# Antibody Fv design against a CsbD family protein

The target is a CsbD family protein from Nitrospirota. Its site combines a loop bearing tryptophan, glycine and lysine with a helical surface of charged and hydrophobic side chains.

Target sequence: MNKEQFKGNWNQFKGEVKKKWGKFTDDELTQIEGDYDKFKGRAQELYGDQKEEVNKWTEDWQAKNQPVR

Starting Fv: VH: QVQLVQSGAEVKKPGASVKVSCKASGYTFTDNAIHWVRQAPGQRLEWMGDINPQYSLTGYNQKFKGRVTITRDTSASTAYMELSSLRSEDTAVYYCARLNTDYFDSWGQGTLVTVSS VL: DIVMTQSPLSLPVTPGEPASISCRSRQSLLQILGYNGLAWYLQKPGQSPQLLIYKASSRASGVPDRFSGSGSGTDFTLKISRVEAEDVGVYYCFQNFQTPWTFGGGTKLEIK

Modelled complex:
């Protein structure tokens, strides 16, 4: 997954993250601003042993919902 | 061993601000989020928000929106919580706590903040 | 916000007897891997909270085996098989399933 594509999709994606992964707050999703390293780091911190599920969901979402193709 | 040491008790007037510090030791400061939890006299514990120290990512309980600011200084291994526009109902003990994924595994000793006219 | 309701509010116990504390959430706390985002903390008089139980039923390191947690979804129970004088304090359930993270109202355990 391209970091620029991830950043480009961020506004649509962050809304879906909050719905699916309730440990994220709206405040921090706004602060992440599509920085993939920040997003992954926070996901590991919040979800620990579930981090692979967050990553898989993210990859699946990005593959299905790329509005800037 | 993990330790979280907080700044001392404070007495404030309504409308003022307070900034409580939480100095961490015994682990790599950027590895874990620091959370802030308060407890008014005779009341339940109340989650205020947190900071991811590596990226300075903050999250807040909407109840405190616009009044709470959580920051950190990585060179000092210290997190801070600032609460502004203080009211008498903000009188509480304020705790910092280290998150270990599913639970708070280490707590500061607490900082009493008294807001009185 | 996920409302967490504890009962009883006060629990006087004779030393050596069992105790049971209930916690109910208004929403399921069951996470993807089948774990519940539910913990139990004890706050002894004049002290910071300390972890007893996480993931509804896992005992934290150093916690005596007389403490046990059970339940899933919305209904959770903390049991103390034989209460000791050092167990006095306020017990809180806590959810970390979704933000804002919330605590129960507390159950004050007292020796009678």
């Amino acid at each position: 997954m391209n970091k620029e594509q991830f950043k480009g999709n961020w506004n649509q994606f962050k809304g879906e993250v909050k719905k699916k992964w309730g440990k994220f707050t709206d405040d921090e999703l706004t602060q992440i601003e599509g920085d993939y390293d920040k997003f992954k780091g926070r996901a590991q911190e919040l979800y620990g042993d579930q981090k692979e599920e967050v990553n898989k969901w993210t990859e699946d979402w990005q593959a299905k919902n790329q509005p800037v193709r | 061993q993990v330790q979280l040491v907080q700044s001392g008790a404070e007495v404030k007037k309504p409308g003022a601000s307070v900034k409580v510090s939480c100095k961490a030791s015994g682990y790599t400061f950027t590895d874990n989020a620091i959370h802030w939890v308060r407890q008014a006299p005779g009341q339940r514990l109340e989650w205020m928000g947190d900071i991811n120290p590596q990226y300075s990512l903050t999250g807040y309980n909407q109840k405190f929106k616009g009044r709470v600011t959580i920051t950190r200084d990585t060179s000092a291994s210290t997190a801070y919580m600032e609460l502004s526009s203080l009211r008498s109902e903000d009188t509480a003990v304020y705790y910092c706590a280290r998150l270990n994924t599913d639970y708070f595994d280490s707590w500061g000793q607490g900082t009493l903040v008294t807001v009185s006219s | 916000d996920i409302v967490m309701t504890q009962s009883p509010l006060s629990l006087p116990v004779t030393p050596g007897e069992p105790a049971s504390i209930s916690c109910r959430s208004r929403q399921s706390l069951l996470q993807i891997l089948g774990y519940n985002g539910l913990a139990w903390y004890l706050q002894k008089p004049g002290q910071s909270p300390q972890l007893l139980i996480y993931k509804a039923s896992s005992r934290a390191s150093g916690v005596p085996d007389r403490f046990s947690g059970s339940g899933s979804g919305t209904d959770f129970t903390l049991k103390i098989s034989r209460v000791e004088a050092e167990d006095v304090g306020v017990y809180y359930c806590f959810q970390n399933f979704q933000t804002p993270w919330t605590f129960g109202g507390g159950t004050k355990l007292e020796i009678k």

All structures and binding effects here are computational predictions, and none has been measured. H: and L: mark heavy- and light-chain residues, target residues have no prefix, and numbering is sequential along each chain. Each candidate is made from and compared with the template, the best design so far.

In the starting model, CDR-H2 lies against the helical surface around Gln31, Arg42 and Glu45. CDR-L3 holds the loop from Gly22 to Thr25, while CDR-L1 meets Trp21 and Gln50.

1. H:Asp50→Gly in CDR-H2 with L:Ile32→Glu in CDR-L1 underperforms in silico. In the template, the aspartate forms a salt bridge with Arg42, despite lying near the like-charged Glu28, and the isoleucine rests on Trp21. The candidate cannot be placed reliably on the target. Losing either contact could be responsible.

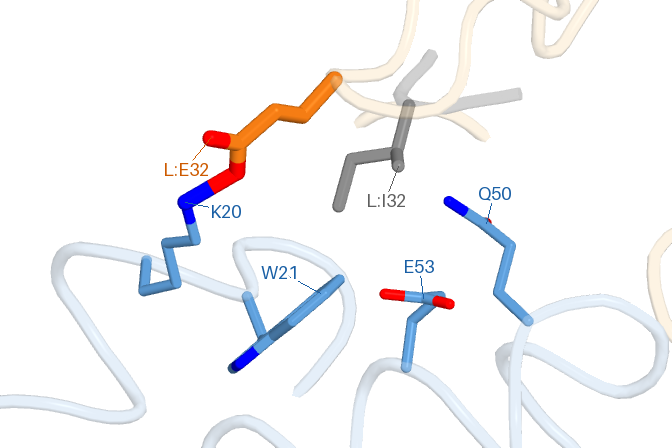
L:Ile32→Glu near Lys20, Trp21, Gln50 and Glu53, with the old side chain gray, the new one orange and target residues blue. In every panel, a dashed line is a polar contact in that particular model; only those that persist from model to model count as bonds in the text.

2. L:Ile32→Pro in CDR-L1 with L:Asn96→Leu in CDR-L3 outperforms the template in silico and replaces it. Proline keeps the Trp21 packing and adds Lys20, whereas L:96 only grazes Lys23 before and after. Elsewhere, L:Leu33 reaches Trp21 and the H:Thr101 backbone hydrogen-bonds to Lys23, while losses include the salt bridge between L:Lys55 and Asp49. The rigid proline may steady CDR-L1, but neither edit is tested alone.

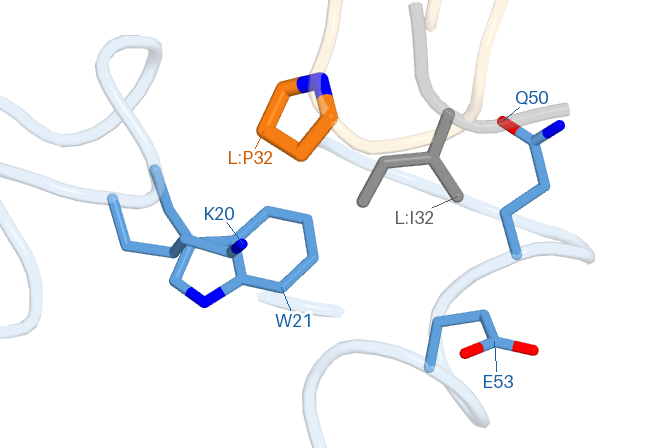
L:Ile32→Pro beside Lys20, Trp21, Gln50 and Glu53.

3. L:Phe97→Val in CDR-L3 scores below the template. Phenylalanine has only marginal contact with Gly22 and Lys23, and valine gains a backbone-to-backbone hydrogen bond with Lys23, so the contacts do not explain the decline. The aromatic ring may support the antibody's own structure.

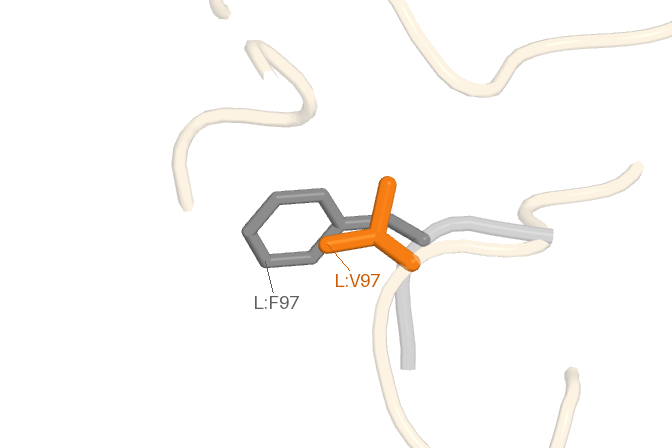
L:Phe97→Val, with no target residue close enough to draw.

4. H:Gly59→Leu in CDR-H2 is predicted to be very harmful. Glycine sits lightly against Thr25 and Asp27, and with leucine the model finds no dependable binding arrangement. There is probably too little room for a bulky side chain.

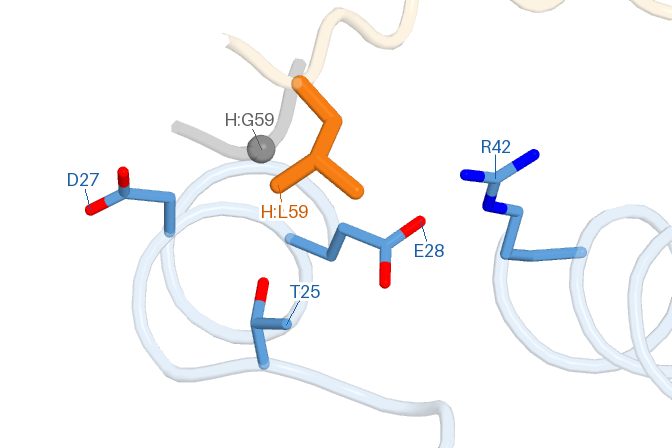
H:Gly59→Leu among Thr25, Asp27, Glu28 and Arg42.

5. L:Gln98→Ile in CDR-L3 is predicted to be harmless but brings no gain, so it is not kept. Isoleucine packs against Gly22, which glutamine only brushes. Glycine offers little surface to bury, which may be why the closer contact matters so little.

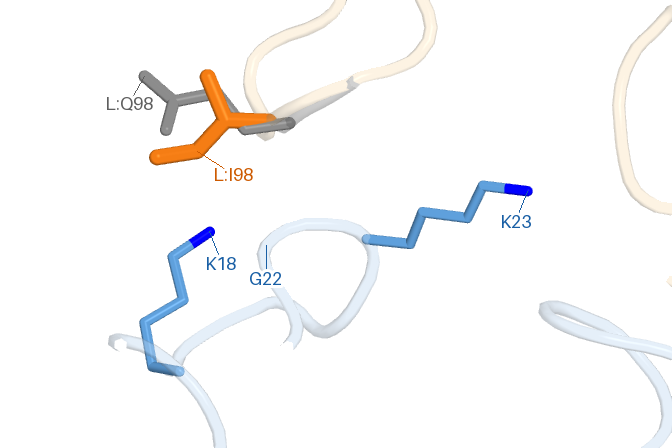
L:Gln98→Ile near Lys18, Gly22 and Lys23.

6. With H:Asn52→Arg in CDR-H2, predicted binding is weaker. Asparagine packs against Glu45 and hydrogen-bonds to it. Arginine makes a salt bridge there, bonds to the Gly41 backbone and also packs against Gly41 and Arg42. These contacts look favorable, but fitting a long, positive side chain beside Arg42 may cost more than they return.

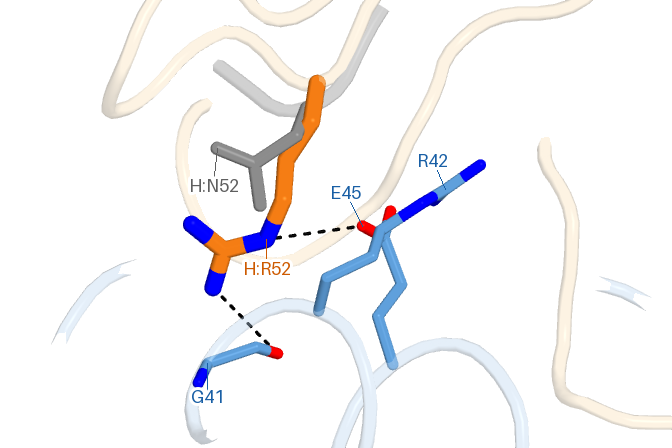
H:Asn52→Arg with Gly41, Arg42 and Glu45.

7. H:Asn52→Arg together with H:Thr101→Trp in CDR-H3 is predicted to destabilize the complex. The template's threonine lies against Leu46 and Tyr47, with its backbone bonded to Lys23. The new model is too uncertain to read contacts from. Since the arginine is unfavorable alone, tryptophan's share is unknown.

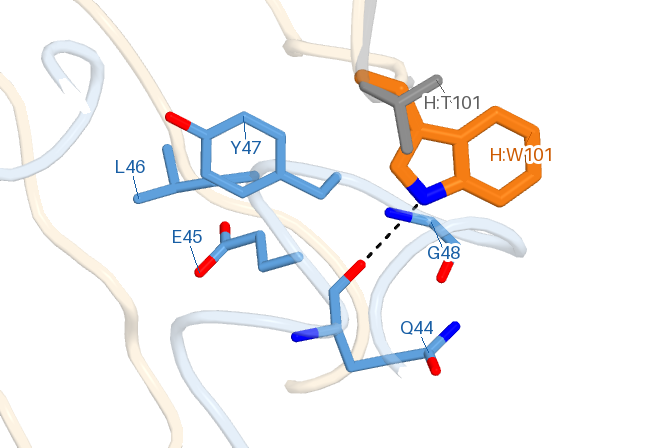
H:Thr101→Trp beside the target stretch from Gln44 to Gly48.

8. L:Gln31→Leu in CDR-L1 scores about level with the template, which stays. Glutamine skims Lys23, Tyr47 and Gln50, while leucine settles against Lys23. Lysine's hydrocarbon stem can accept a nonpolar neighbor, but that brings no evident benefit here.

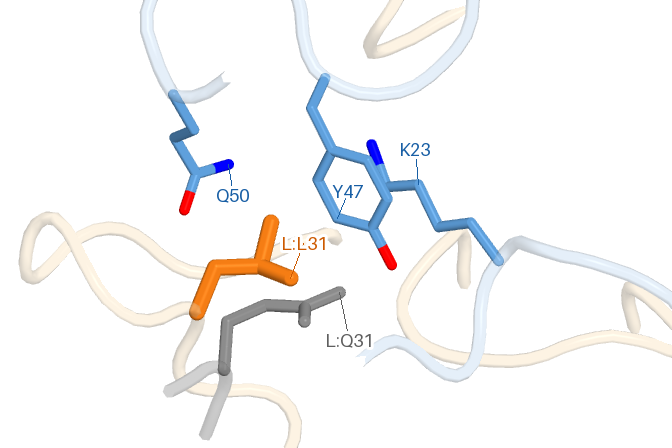
L:Gln31→Leu near Lys23, Tyr47 and Gln50.

9. H:Asn52→Ser in CDR-H2 plus L:Tyr35→Arg in CDR-L1 gives stronger predicted binding, and both edits enter the template. Serine preserves the Glu45 hydrogen bond and packs against Arg42. Arginine replaces tyrosine's glancing contacts with a salt bridge to Asp49 and packing against Gln50. H:Leu57 regains contact with Arg42, although H:Ala33 loses its backbone bond to Glu45 and L:Leu33 leaves Trp21. The new charge pair is a plausible contributor, but the two effects cannot be separated.

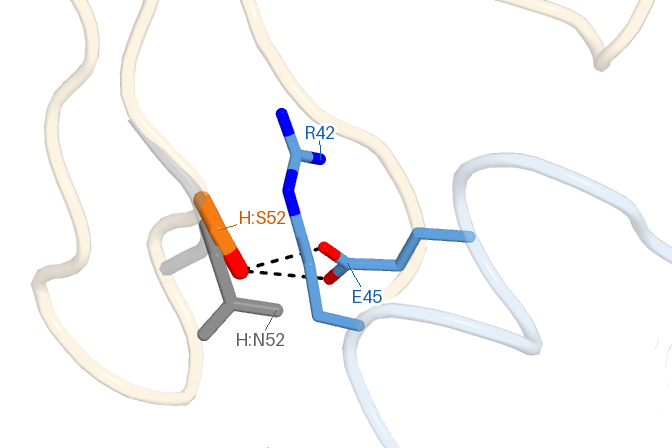
H:Asn52→Ser next to Arg42 and Glu45.

10. H:Leu57→Tyr in CDR-H2 with L:Trp101→Tyr in CDR-L3 scores far below the template. H:Tyr57 keeps leucine's contacts with Gln31, Ile32 and Arg42 and adds Lys38, and L:101 stays against Lys23. However, H:Ser52 loses its Arg42 packing and H:Tyr55 its Lys38 packing. The larger ring at H:57 may displace its neighbors, though the smaller ring at L:101 could also be costly.

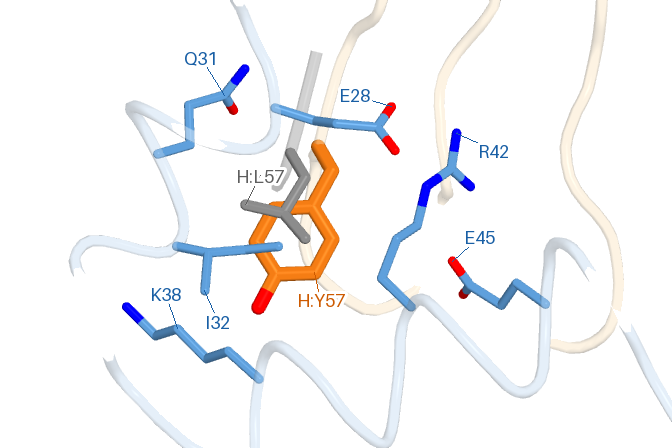
H:Leu57→Tyr among Gln31, Ile32, Lys38 and Arg42.

11. H:Gly59→Asp in CDR-H2 underperforms in silico. Unlike glycine, aspartate hydrogen-bonds to Thr25 and forms a salt bridge with Arg42, but it also puts negative charge near Glu28. The adjacent framework residue H:Tyr60 loses its backbone bond to Asp27. Together with the leucine result, this suggests a position best left without a side chain.

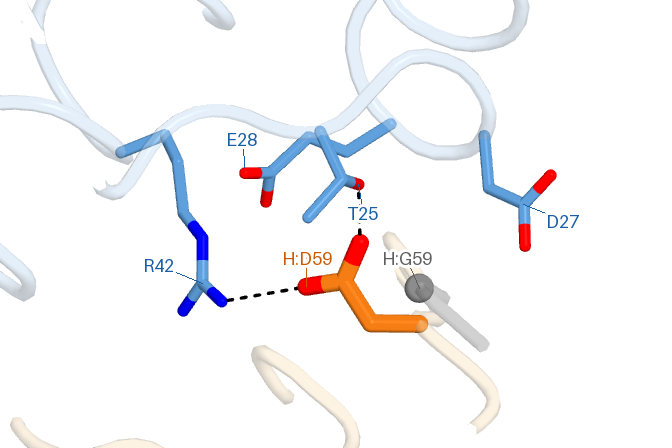
H:Gly59→Asp among Thr25, Asp27, Glu28 and Arg42.

12. L:Thr99→Leu in CDR-L3 is predicted to destabilize the complex severely. Threonine hydrogen-bonds to Lys18 and the backbones of Gly22 and Phe24 while packing against Lys23 and Thr25. No trustworthy placement emerges with leucine, which is larger and has no hydroxyl, so it probably cannot sustain this polar network.

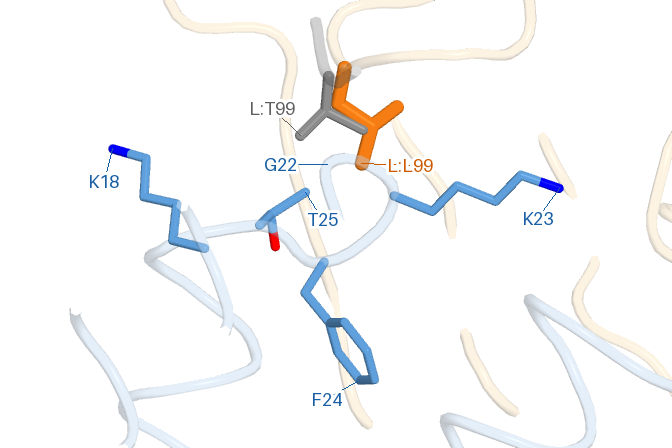
L:Thr99→Leu by Lys18 and the target loop from Gly22 to Thr25.

13. H:Thr30→Lys in CDR-H1 with H:Tyr55→Ile in CDR-H2 leaves predicted binding about the same, and neither is kept. Threonine's faint contact with Glu45 gives way to a lysine with no steady partner. Isoleucine retains tyrosine's packing against Lys38 but not Gly41. New contacts from H:Pro53 and H:Gln54 to Glu45 may compensate.

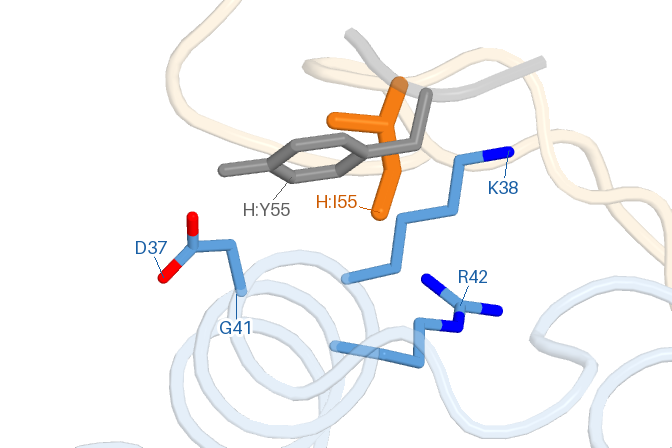
H:Tyr55→Ile near Asp37, Lys38, Gly41 and Arg42.

14. H:Tyr55→Trp in CDR-H2 is predicted to be helpful and is carried forward. Tryptophan keeps the packing against Lys38 and Gly41 and extends it to Asp37. Its broader ring probably covers more of the helix face, where Gly41 leaves room for a close approach.

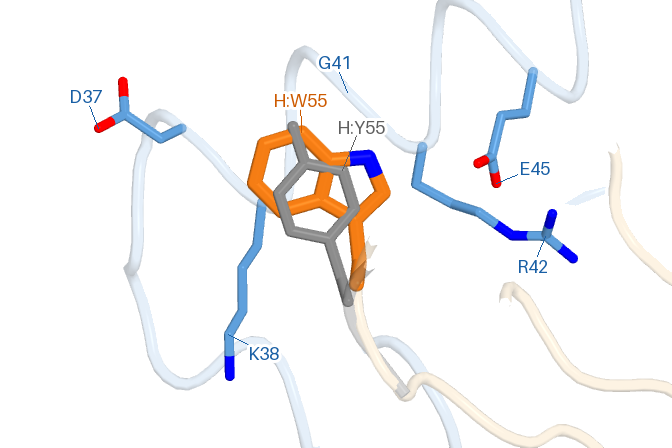
H:Tyr55→Trp near Asp37, Lys38 and Gly41.

15. H:Ala33→Ser in CDR-H1 scores above the template and is adopted. Alanine scarcely reaches Arg42, whereas serine hydrogen-bonds to it. The L:Pro32 backbone also gains a bond to Gln50. The likely advantage is a polar partner for Arg42 with very little added bulk.

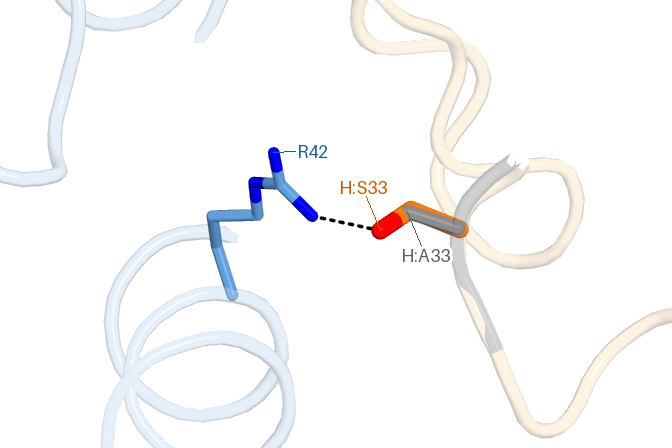
H:Ala33→Ser beside Arg42.

16. H:Ser52→Gln in CDR-H2 is roughly neutral in silico, so serine stays. Both residues pack against Arg42 and hydrogen-bond to Glu45. H:Ser33 gains bonds to Glu45 and H:Thr58 to the Glu28 backbone, while H:Trp55 loses Asp37 and H:Leu57 loses Arg42. The gains and losses appear to cancel.

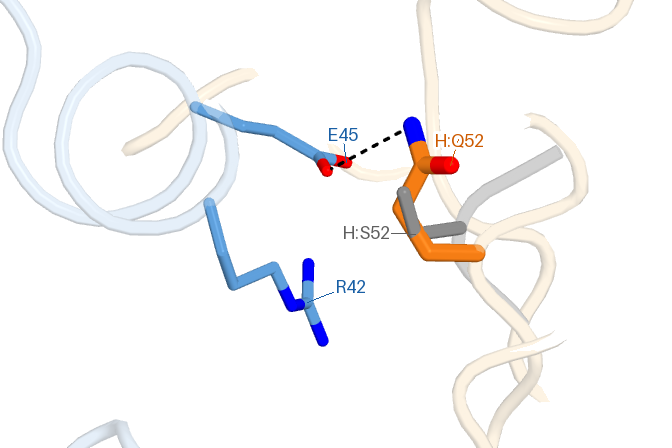
H:Ser52→Gln next to Arg42 and Glu45.

17. With H:Asp31→Ser in CDR-H1 and H:Leu57→Tyr in CDR-H2, predicted binding is much weaker. H:31 remains at the fringe of Glu45. Tyrosine again adds Lys38, but H:Ser33 and H:Ser52 lose their hold on Arg42, and H:Trp55 leaves Asp37. The resemblance to candidate 10 points to crowding by tyrosine, although that edit is never tested alone.

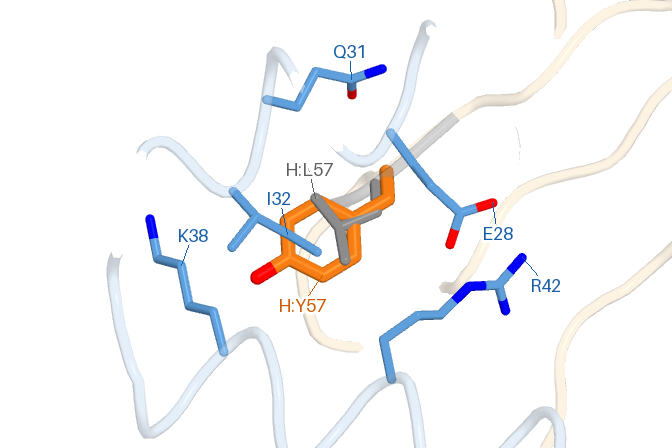
H:Leu57→Tyr with Glu28, Gln31, Ile32, Lys38 and Arg42.

18. H:Asp50→Gln with H:Ser56→Asn, both in CDR-H2, scores about the same as the template and is not adopted. Glutamine trades the Arg42 salt bridge for a hydrogen bond and removes the like charge near Glu28, which may be an even exchange. H:56 only grazes Gln31 in either form.

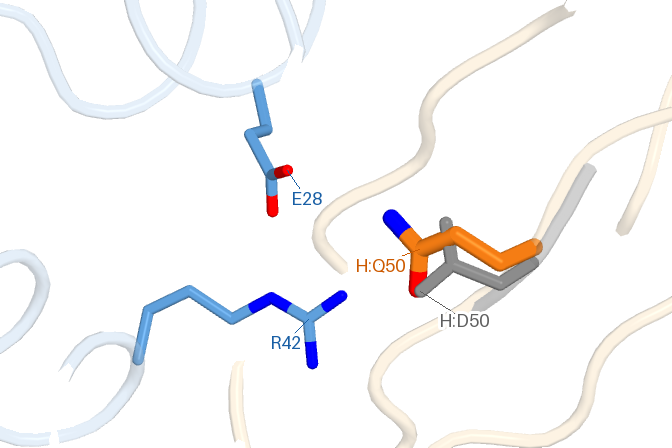
H:Asp50→Gln near Glu28 and Arg42.

Candidate 15 is the best design overall, carrying H:Ala33→Ser, H:Asn52→Ser, H:Tyr55→Trp, L:Ile32→Pro, L:Tyr35→Arg and L:Asn96→Leu. It far outperforms the starting Fv in silico, and its interface is predicted with moderate confidence.

Final Fv: VH: QVQLVQSGAEVKKPGASVKVSCKASGYTFTDNSIHWVRQAPGQRLEWMGDISPQWSLTGYNQKFKGRVTITRDTSASTAYMELSSLRSEDTAVYYCARLNTDYFDSWGQGTLVTVSS VL: DIVMTQSPLSLPVTPGEPASISCRSRQSLLQPLGRNGLAWYLQKPGQSPQLLIYKASSRASGVPDRFSGSGSGTDFTLKISRVEAEDVGVYYCFQLFQTPWTFGGGTKLEIK

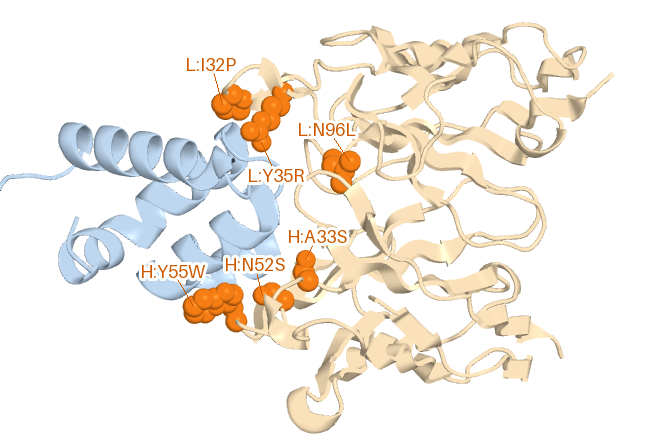
The final complex, with the target pale blue, the binder pale orange and side chains that differ from the start as orange spheres.

On the helical surface, the predictions favor modestly sized polar partners for Arg42 and Glu45: serine at H:33, serine or glutamine at H:52, and aspartate or glutamine at H:50. Beside these, they favor a broad tryptophan ring at H:55 over Asp37, Lys38 and Gly41, leucine at H:57 against Gln31 and Ile32, and glycine at H:59.

At the target loop, they favor keeping L:Thr99, whose hydroxyl bonds to the target backbone, along with nearby L:Phe97. Proline at L:32 against Trp21 and arginine at L:35 opposite Asp49 also look suitable, although each arrives with a second edit.

The models argue against leucine or aspartate at H:59, arginine at H:52, leucine at L:99, valine at L:97 and probably tyrosine at H:57. Extra nonpolar contact at L:31 or L:98 brings no predicted gain, and new contacts can accompany weaker predicted binding when neighboring residues lose theirs.